# A nanobody interface with a PA2169 family four-helix-bundle protein

## The starting interface

The starting design is a 125-residue nanobody that sits across helices and a neighbouring loop of its target, a PA2169 family four-helix-bundle protein from a Chloroflexaceae bacterium. All structures and changes in binding described here come from computation, not experiment.

Target sequence: MDQKKLVDTLNDVIETLQDGVDGYRRAAEDAKSPELKTLFRAFADQRAGFKNEVQSVVARFGATPETSGSMAAKVHRGWLDLKKTFAERNDEAILEECANGDEVALHTYDSALDNTDLPADVRTLLQAQRVAVQEAHDRVEALEARMD

Starting nanobody: QVQLVESGGGSVQAGGSLRLSCAASGYTDRTYFFGWFRQAPGKEREGVAALFTGDGDTYYADSVKGRFTVSLDNAKNTVYLQMNSLKPEDTALYYCAAAQGYHSGPFRVSRYLYWGQGTQVTVSA

This is the structural model for those sequences.
């Protein structure tokens, strides 16, 4: 059913955006560099804004948009919560985890954009968001590379 | 890059058991999820079971909960799916998948970057 598939596609994007919000907020809390804290907060805000935009599209179709992150029986909170064994977290490790999370987000956008039934305005929205996510990912990887 | 090869599929009567294997090569400390998915003829690919490598947490679709068990043997870099009490509805092509980042959707196909070729499971009434 095309509308059901469309809504599921958009909810998939909403879920990955929420992972990004949680991930970058935690990265901002854990980072030592004030400049990285500022950047990570900006990226968290970016993902929250993107999430709101996609939620509005879902609501436009008369459906209830996804509002929470994990739907699994066990709750996982963003990219950095999986690192139980870290005795001490450093900025390079945080940057690496953010880059990994962005890679999954980009893959999710590509999967969503494979939906040939996306309305043209929705496709344009997701493409613009993907460009911004790619730019954030590139920035994070460049910062990681500068840390030896 | 992670490469995945499934084996262990076959035909079995209802009530029987099968064990699927997924040999992983190129596995790194960044591989955080392994998932088992299945696709029946004319249906969309659906998540069946998943395993988070960080603490060994497992996830199951409601339709297989209590019957299927996912596990990882780190020494062999092999993921298993033990399937018990098989039903004709379990007939499908089964895929192993992997993701190198954490994600909240263990059954979302879009989260998994690496996929095997699949192994057929057929359950007779």
């Amino acid at each position: 059913m095309d509308q059901k598939k469309l809504v599921d596609t958009l909810n998939d994007v909403i879920e990955t955006l929420q992972d990004g919000v949680d991930g970058y907020r935690r990265a901002a809390e854990d980072a030592k560099s004030p400049e990285l804290k500022t950047l990570f907060r900006a990226f968290a805000d970016q993902r929250a804004g993107f999430k709101n935009e996609v939620q509005s599209v879902v609501a436009r179709f008369g459906a209830t948009p996804e509002t929470s992150g994990s739907m699994a029986a066990k709750v996982h909170r963003g990219w950095l919560d999986l690192k139980k064994t870290f005795a001490e977290r450093n900025d390079e490790a945080i940057l690496e985890e953010c880059a990994n999370g962005d890679e999954v987000a980009l893959h999710t956008y590509d999967s969503a954009l494979d939906n040939t039934d996306l309305p043209a305005d929705v496709r344009t929205l997701l493409q613009a968001q993907r460009v911004a996510v790619q730019e954030a990912h590139d920035r994070v990887e460049a910062l990681e590379a500068r840390m030896d | 890059q992670v490469q995945l090869v499934e084996s262990g599929g076959g035909s079995v009567q209802a009530g029987g058991s099968l064990r699927l294997s997924c040999a992983a090569s190129g596995y790194t400390d960044r591989t955080y999820f392994f998932g088992w998915f299945r696709q029946a003829p004319g249906k969309e690919r659906e998540g069946v079971a998943a395993l988070f490598t960080g603490d060994g947490d497992t996830y199951y679709a409601d339709s297989v909960k209590g019957r299927f068990t996912v596990s990882l043997d780190n020494a062999k870099n092999t993921v298993y799916l033990q399937m018990n009490s098989l039903k004709p509805e379990d007939t499908a092509l089964y895929y192993c998948a992997a993701a190198q980042g954490y994600h909240s959707g263990p059954f979302r196909v879009s989260r998994y970057l690496y996929w095997g070729q699949g192994t057929q499971v057929t359950v007779s009434a």

Numbering is sequential along each chain and follows no antibody scheme. Residues belong to the nanobody unless marked as the target's.

CDR3 covers an acidic helical surface. R108 forms salt bridges with target D8, D12 and E15, and R111 with target D12 and E15. S104 hydrogen-bonds to target D19 and S110 to target D12, while L113 rests against target E103 and H107. At the target loop, Y102 lies against G78 and L82, and F52 of CDR2 also meets target L82. In CDR1, R30 pairs with target E96.

Each step edits the baseline, the best design so far, and is compared with it.

## CDR3 and the adjoining CDR2

In step 1, Y102V+S110G greatly reduces predicted binding. Valine has less reach than the ring lying against target G78 and L82, and glycine lacks the hydroxyl that bonds to target D12. Either loss could matter. The variant has no reliable modelled placement, so here, as in similar cases, the explanation is inferred from baseline contacts.

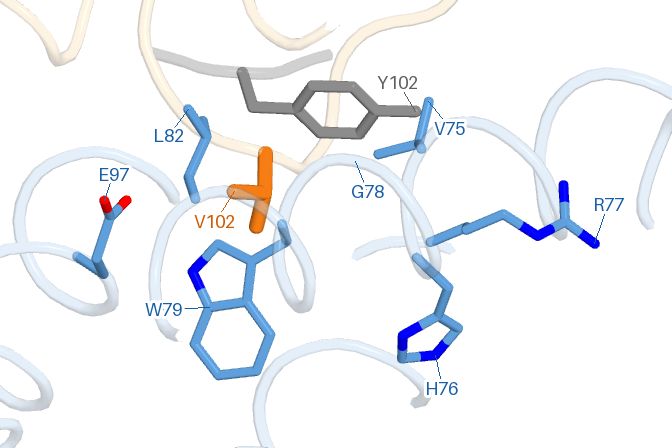
Y102V is shown near target G78, W79 and L82, with the old side chain in gray, the new one in orange and target residues in blue. In every panel, a dashed line is a polar contact in that particular model; the text follows the consensus of the predictions, so the two can differ.

Step 2, H103Y, is expected to reduce affinity sharply. H103 only brushes target D19 and V104, and the tyrosine variant cannot be placed with confidence. Such light contacts do not explain so large a loss.

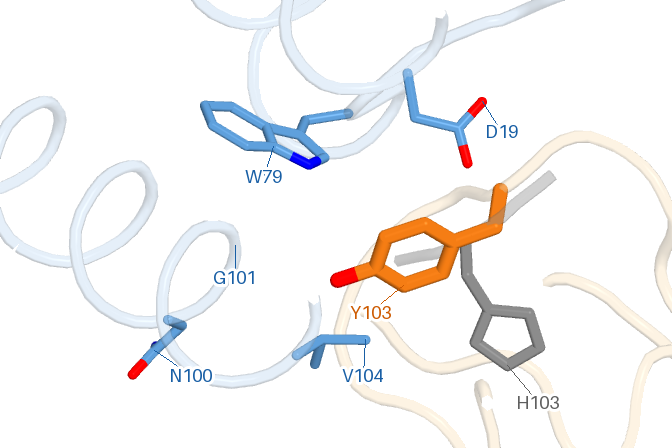
H103Y is shown with target D19, W79, N100 and V104.

With G105R in step 3, predicted binding is much reduced. G105 lies at the edge of contact with target E15, where a positive charge might seem welcome, yet no dependable complex emerges. The loop may need the small size or backbone freedom of glycine.

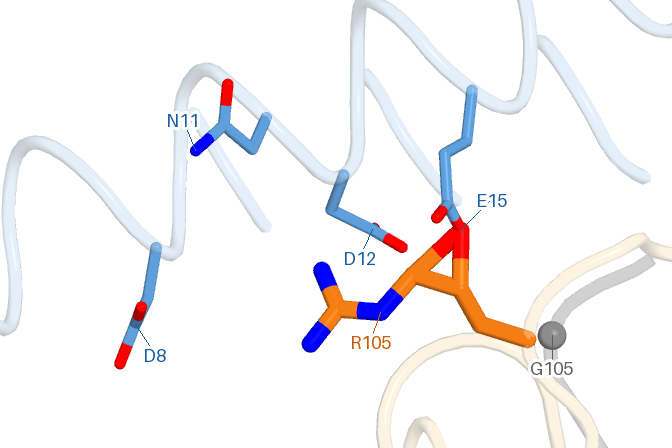
G105R appears beside target D8, N11, D12 and E15.

Step 4 combines D55G+Y102F, and expected affinity falls steeply. D55 only grazes target K84, while phenylalanine keeps the ring of Y102 but drops its hydroxyl. The binding geometry becomes uncertain, and the effect of the missing hydroxyl cannot be separated from that of altering CDR2.

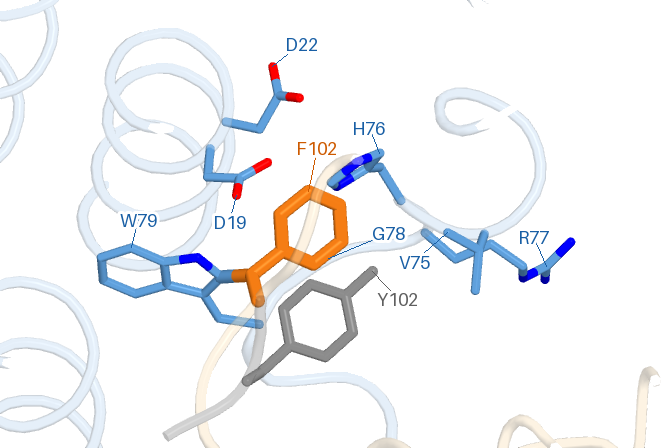
Y102F is drawn with target D19, R77, G78 and W79.

R108K, in step 5, strongly reduces predicted binding. Lysine preserves the charge facing target D8, D12 and E15, but the variant has no well-defined placement. Charge alone therefore seems insufficient: arginine's broad guanidinium group can probably span neighbouring carboxylates better than lysine's compact amine.

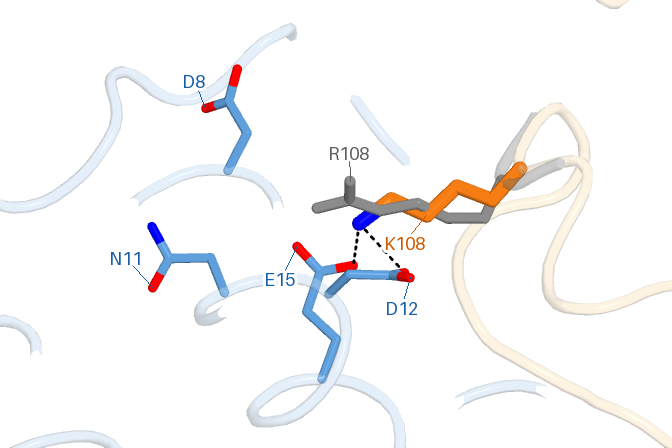
R108K is shown with target D8, D12 and E15.

In step 6, Y112F is expected to reduce affinity by a wide margin. Y112 makes only glancing contact with target H107, so the interface does not explain why the modelled complex becomes unreliable. The hydroxyl might help support the nanobody's own loop.

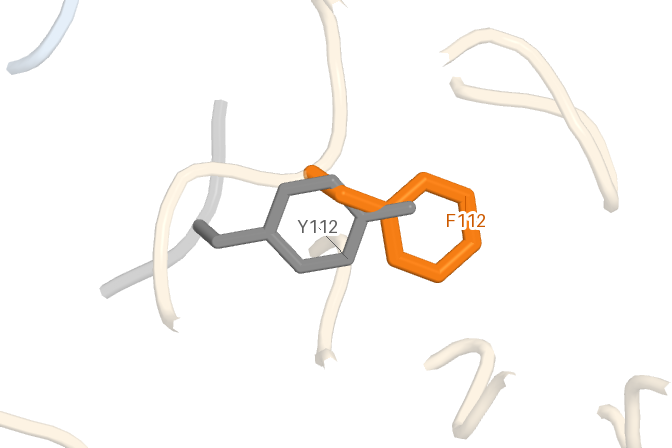
Y112F is shown with no target residue near enough to draw.

Step 7 introduces F52L+G101D, and predicted binding is greatly reduced. Leucine replaces the aromatic ring against target L82, and aspartate adds bulk and charge where glycine skims target N100 and V104. No trustworthy arrangement results, and either edit could be responsible.

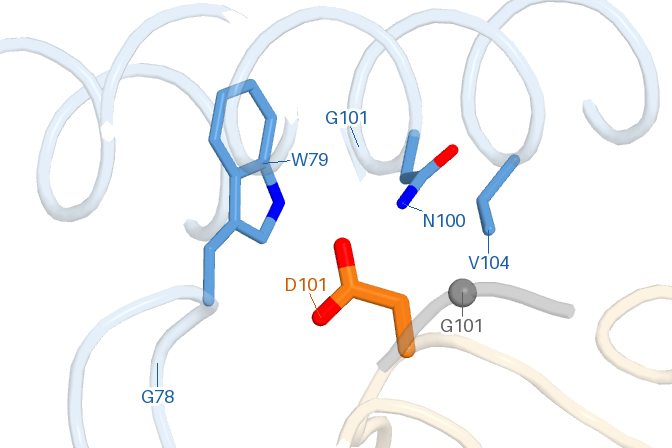
G101D appears with target W79, N100 and V104.

For G101D+S110G in step 8, expected affinity is far lower. The pair adds an acid near target N100 and V104 and removes the hydroxyl bonded to target D12, leaving the nanobody's position unresolved. Both edits have appeared in earlier unfavourable pairs, which casts suspicion on each but isolates neither.

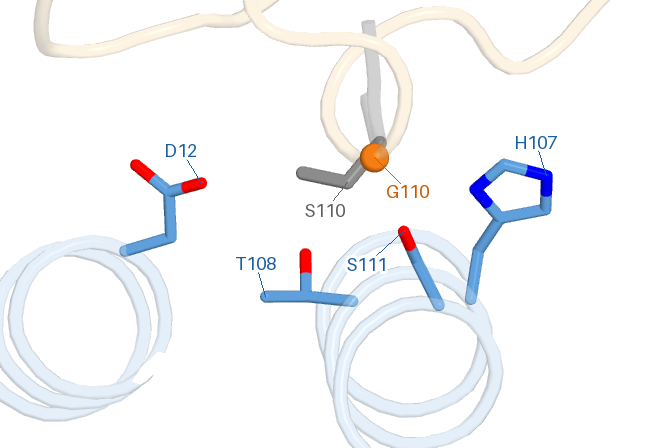
S110G is drawn with target D12, H107 and T108.

Step 9, S104F, reduces predicted binding severely. S104 holds target D19 through both its backbone and its side chain. Phenylalanine cannot supply the side-chain hydrogen bond and may crowd out the backbone one, which could explain the lack of a convincing complex.

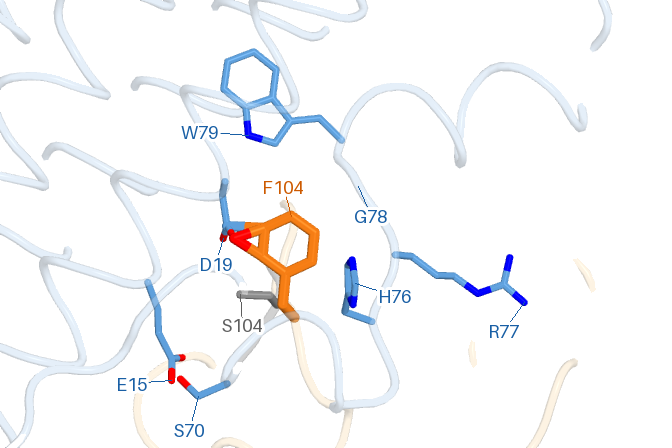
S104F is shown among target E15, D19, H76 and W79.

In step 10, S110H+R111H is expected to reduce affinity greatly. In the baseline, both residues engage target D12 and T108, and R111 also pairs with target E15 and lies along target T16 and V104. Histidine is bulkier than serine, shorter than arginine and mostly neutral, so either edit could disrupt this network. The variant's own contacts cannot be assigned reliably.

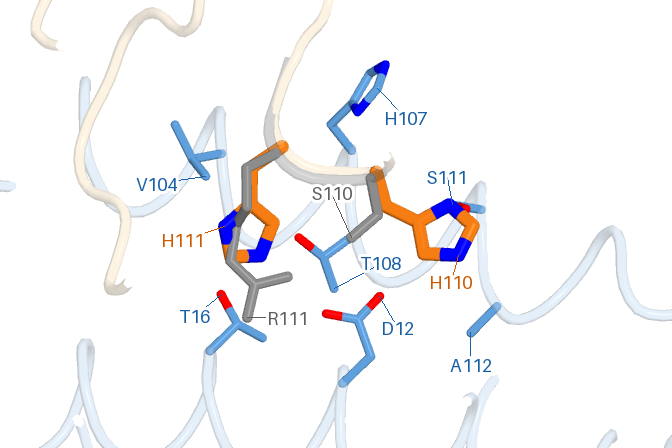
S110H+R111H is laid onto the earlier design's pose, near target D12, T16, H107 and T108.

Step 11 pairs H103Y+F107L and leaves predicted binding essentially unchanged. Y103 lies against target W79, G101 and V104, where histidine makes little contact, and neither side chain at position 107 touches the target consistently. R108 gains packing against target E15, while R111 loses it against target T16. Comparison with step 2 suggests that F107L makes the tyrosine tolerable, perhaps by altering how CDR3 folds. The starting design remains the baseline.

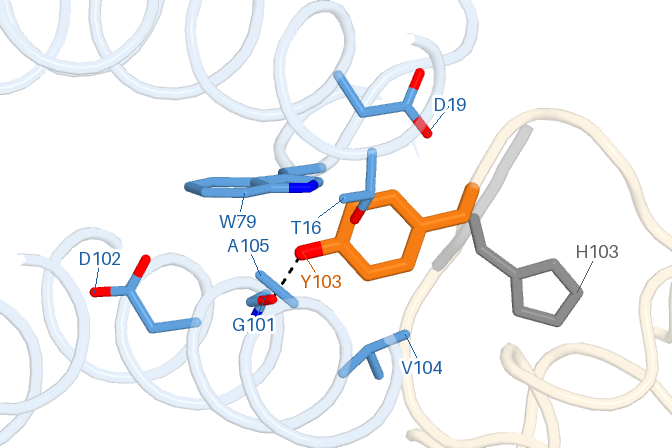
H103Y appears with target W79, G101 and V104.

## CDR1 and the target loop

With T31D in step 12, predicted binding is improved. T31 has no persistent target contact, whereas D31 nestles against target D81, L82 and K83 and hydrogen-bonds to the backbone of the latter two. The nanobody shifts: the R30 backbone now bonds to target K83, and Q100 meets target N100 and bonds to its backbone.

A short carboxylate side chain is a good acceptor for exposed backbone NH groups. That benefit and the accompanying contacts apparently outweigh the repulsion from nearby target D81. T31D is carried forward into the new baseline.

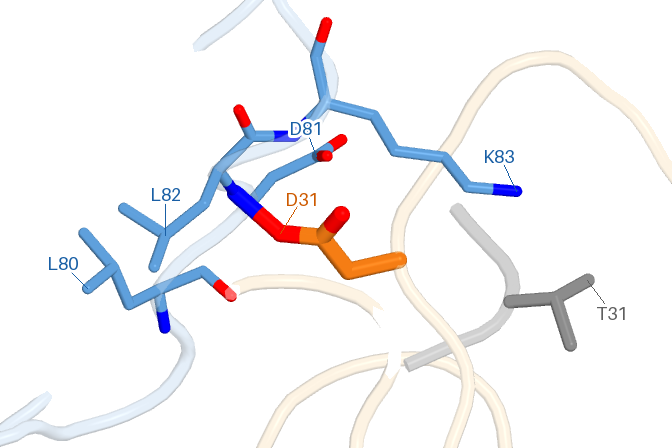
T31D is shown with target L80, D81, L82 and K83, with the old binder laid onto the new pose.

## CDR3 and the helical surface

Step 13 applies H103Y+F107L to this baseline and is expected to enhance affinity. H103 by now rests on target V104. Y103 keeps that contact, extends to target W79 and hydrogen-bonds to target N100, while L107 still has no lasting target contact. Elsewhere, R30 gains packing and a salt bridge with target D81, and framework E44 pairs with target K5. Q100 gives up hydrogen bonds to target E103 and the target N100 backbone, and R111 no longer lies against target V104.

Tyrosine plausibly suits this site by offering both a larger ring and a polar tip. Since the same pair is neutral in step 11, its benefit appears to depend on T31D, perhaps through the shifted pose. Both edits join T31D in the baseline.

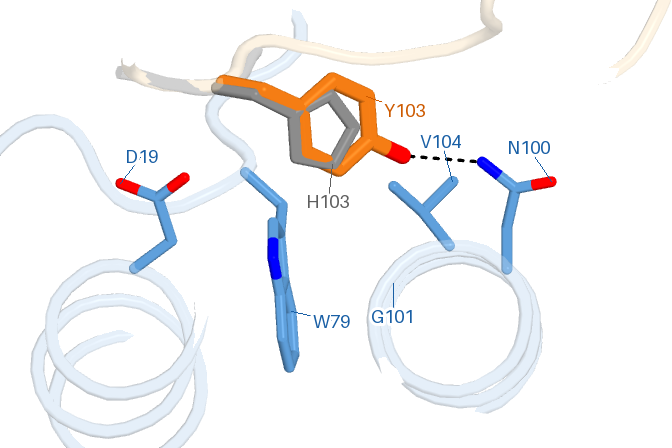
H103Y is drawn beside target W79, N100 and V104.

S104M, in step 14, sharply reduces predicted binding. In this baseline, S104 bonds to the backbone of target E15 as well as to target D19. Methionine is longer and has no hydroxyl, and no clear binding mode is found. A flexible hydrophobic chain thus seems no better suited here than the ring in step 9.

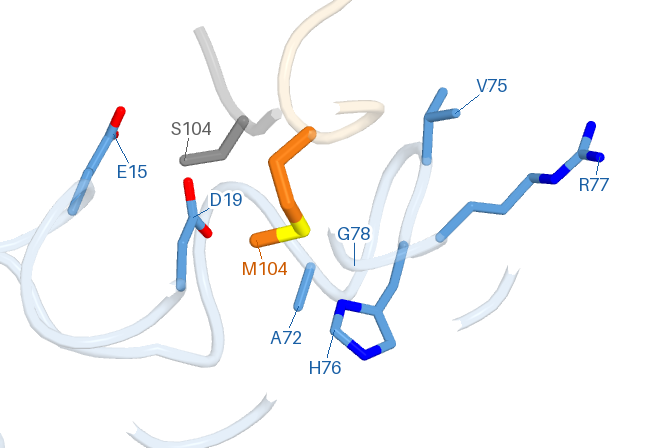
S104M appears among target E15, D19, V75 and H76.

In step 15, R111S lowers expected affinity drastically. Serine cannot form the salt bridges to target D12 and E15 and is probably too short to bond to target T108. The variant lacks a credible placement. Unlike step 10, this single edit shows that the predictions depend on R111 itself.

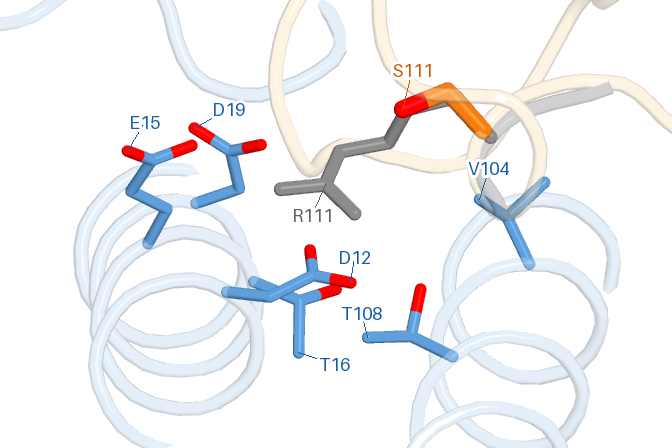
R111S is laid onto the earlier design's pose, beside target D12, E15 and T108.

## CDR2 and neighbouring CDR3 contacts

Step 16 introduces T53E+S104D, and predicted binding is heavily reduced. T53 has no regular partner on the target, while aspartate at position 104 would put a negative charge beside target E15 and D19 in place of a hydrogen-bond donor. Repulsion is a plausible cause, but the complex is poorly defined and a contribution from T53E cannot be excluded.

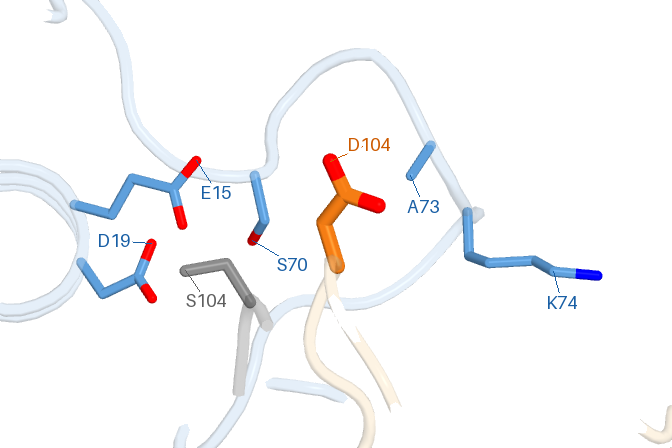
S104D is shown with target E15, D19 and K74.

In step 17, D55W is expected to reduce affinity. In the baseline, D55 forms a salt bridge with target R77. Tryptophan instead leans on target R77 and D81, and the nanobody's D57 takes up the salt bridge. Meanwhile, target D81 loses its packing and salt bridge with R30, along with its hydrogen bond to the D31 backbone. The large ring appears to gain contact at the expense of CDR1, and the edit is not kept.

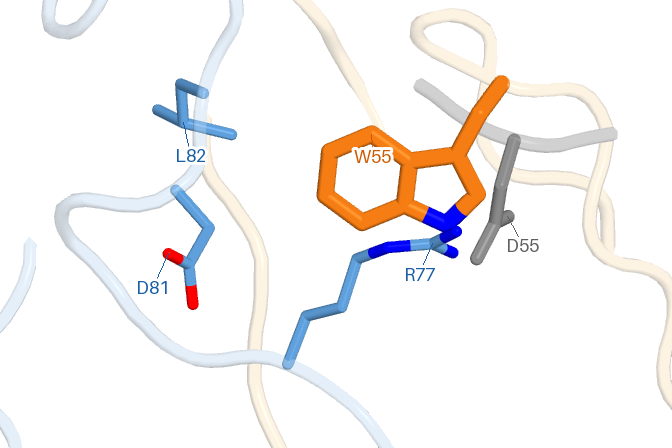
D55W is drawn with target R77, D81 and L82.

## The complete interface

The best design overall carries T31D+H103Y+F107L. Its predicted binding is greatly improved over the start, and its interface is modelled with confidence.

Final nanobody: QVQLVESGGGSVQAGGSLRLSCAASGYTDRDYFFGWFRQAPGKEREGVAALFTGDGDTYYADSVKGRFTVSLDNAKNTVYLQMNSLKPEDTALYYCAAAQGYYSGPLRVSRYLYWGQGTQVTVSA

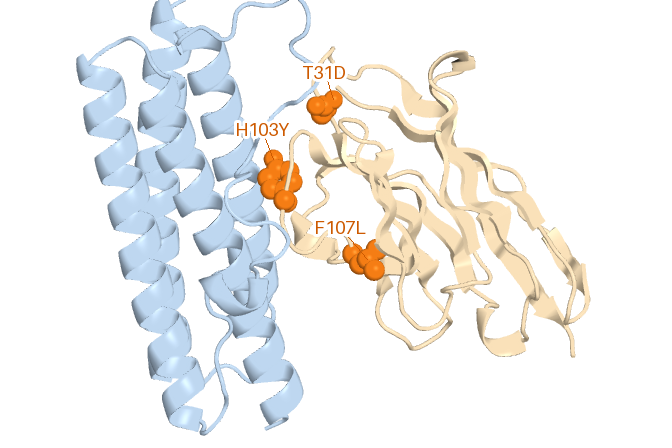
The whole final complex is shown with the target in pale blue, the nanobody in pale orange and the side chains changed by T31D+H103Y+F107L as orange spheres.

The predictions favor a binder that meets the acidic strip of target D8, D12, E15 and D19 with arginines at positions 108 and 111 and a small hydrogen-bond donor, serine, at 104. S110 belongs to the same network, although it is edited only in pairs. L113, never edited, adds nonpolar contact with target E103, V104 and H107.

At the target loop, the predictions favor aspartate at position 31 to accept backbone hydrogen bonds, with R30 paired to target D81 and E96 and D55 paired to target R77. Y102 also rests on target R77. Tyrosine at 103 reaches between target W79 and V104, but helps only in the company of D31 and L107.

The edits to avoid are those that replace either CDR3 arginine, even with lysine at 108, or put large side chains at 55, 104 or 105. Lightly contacting residues also call for caution: the predictions favor keeping G105 and Y112, although both scarcely reach the target.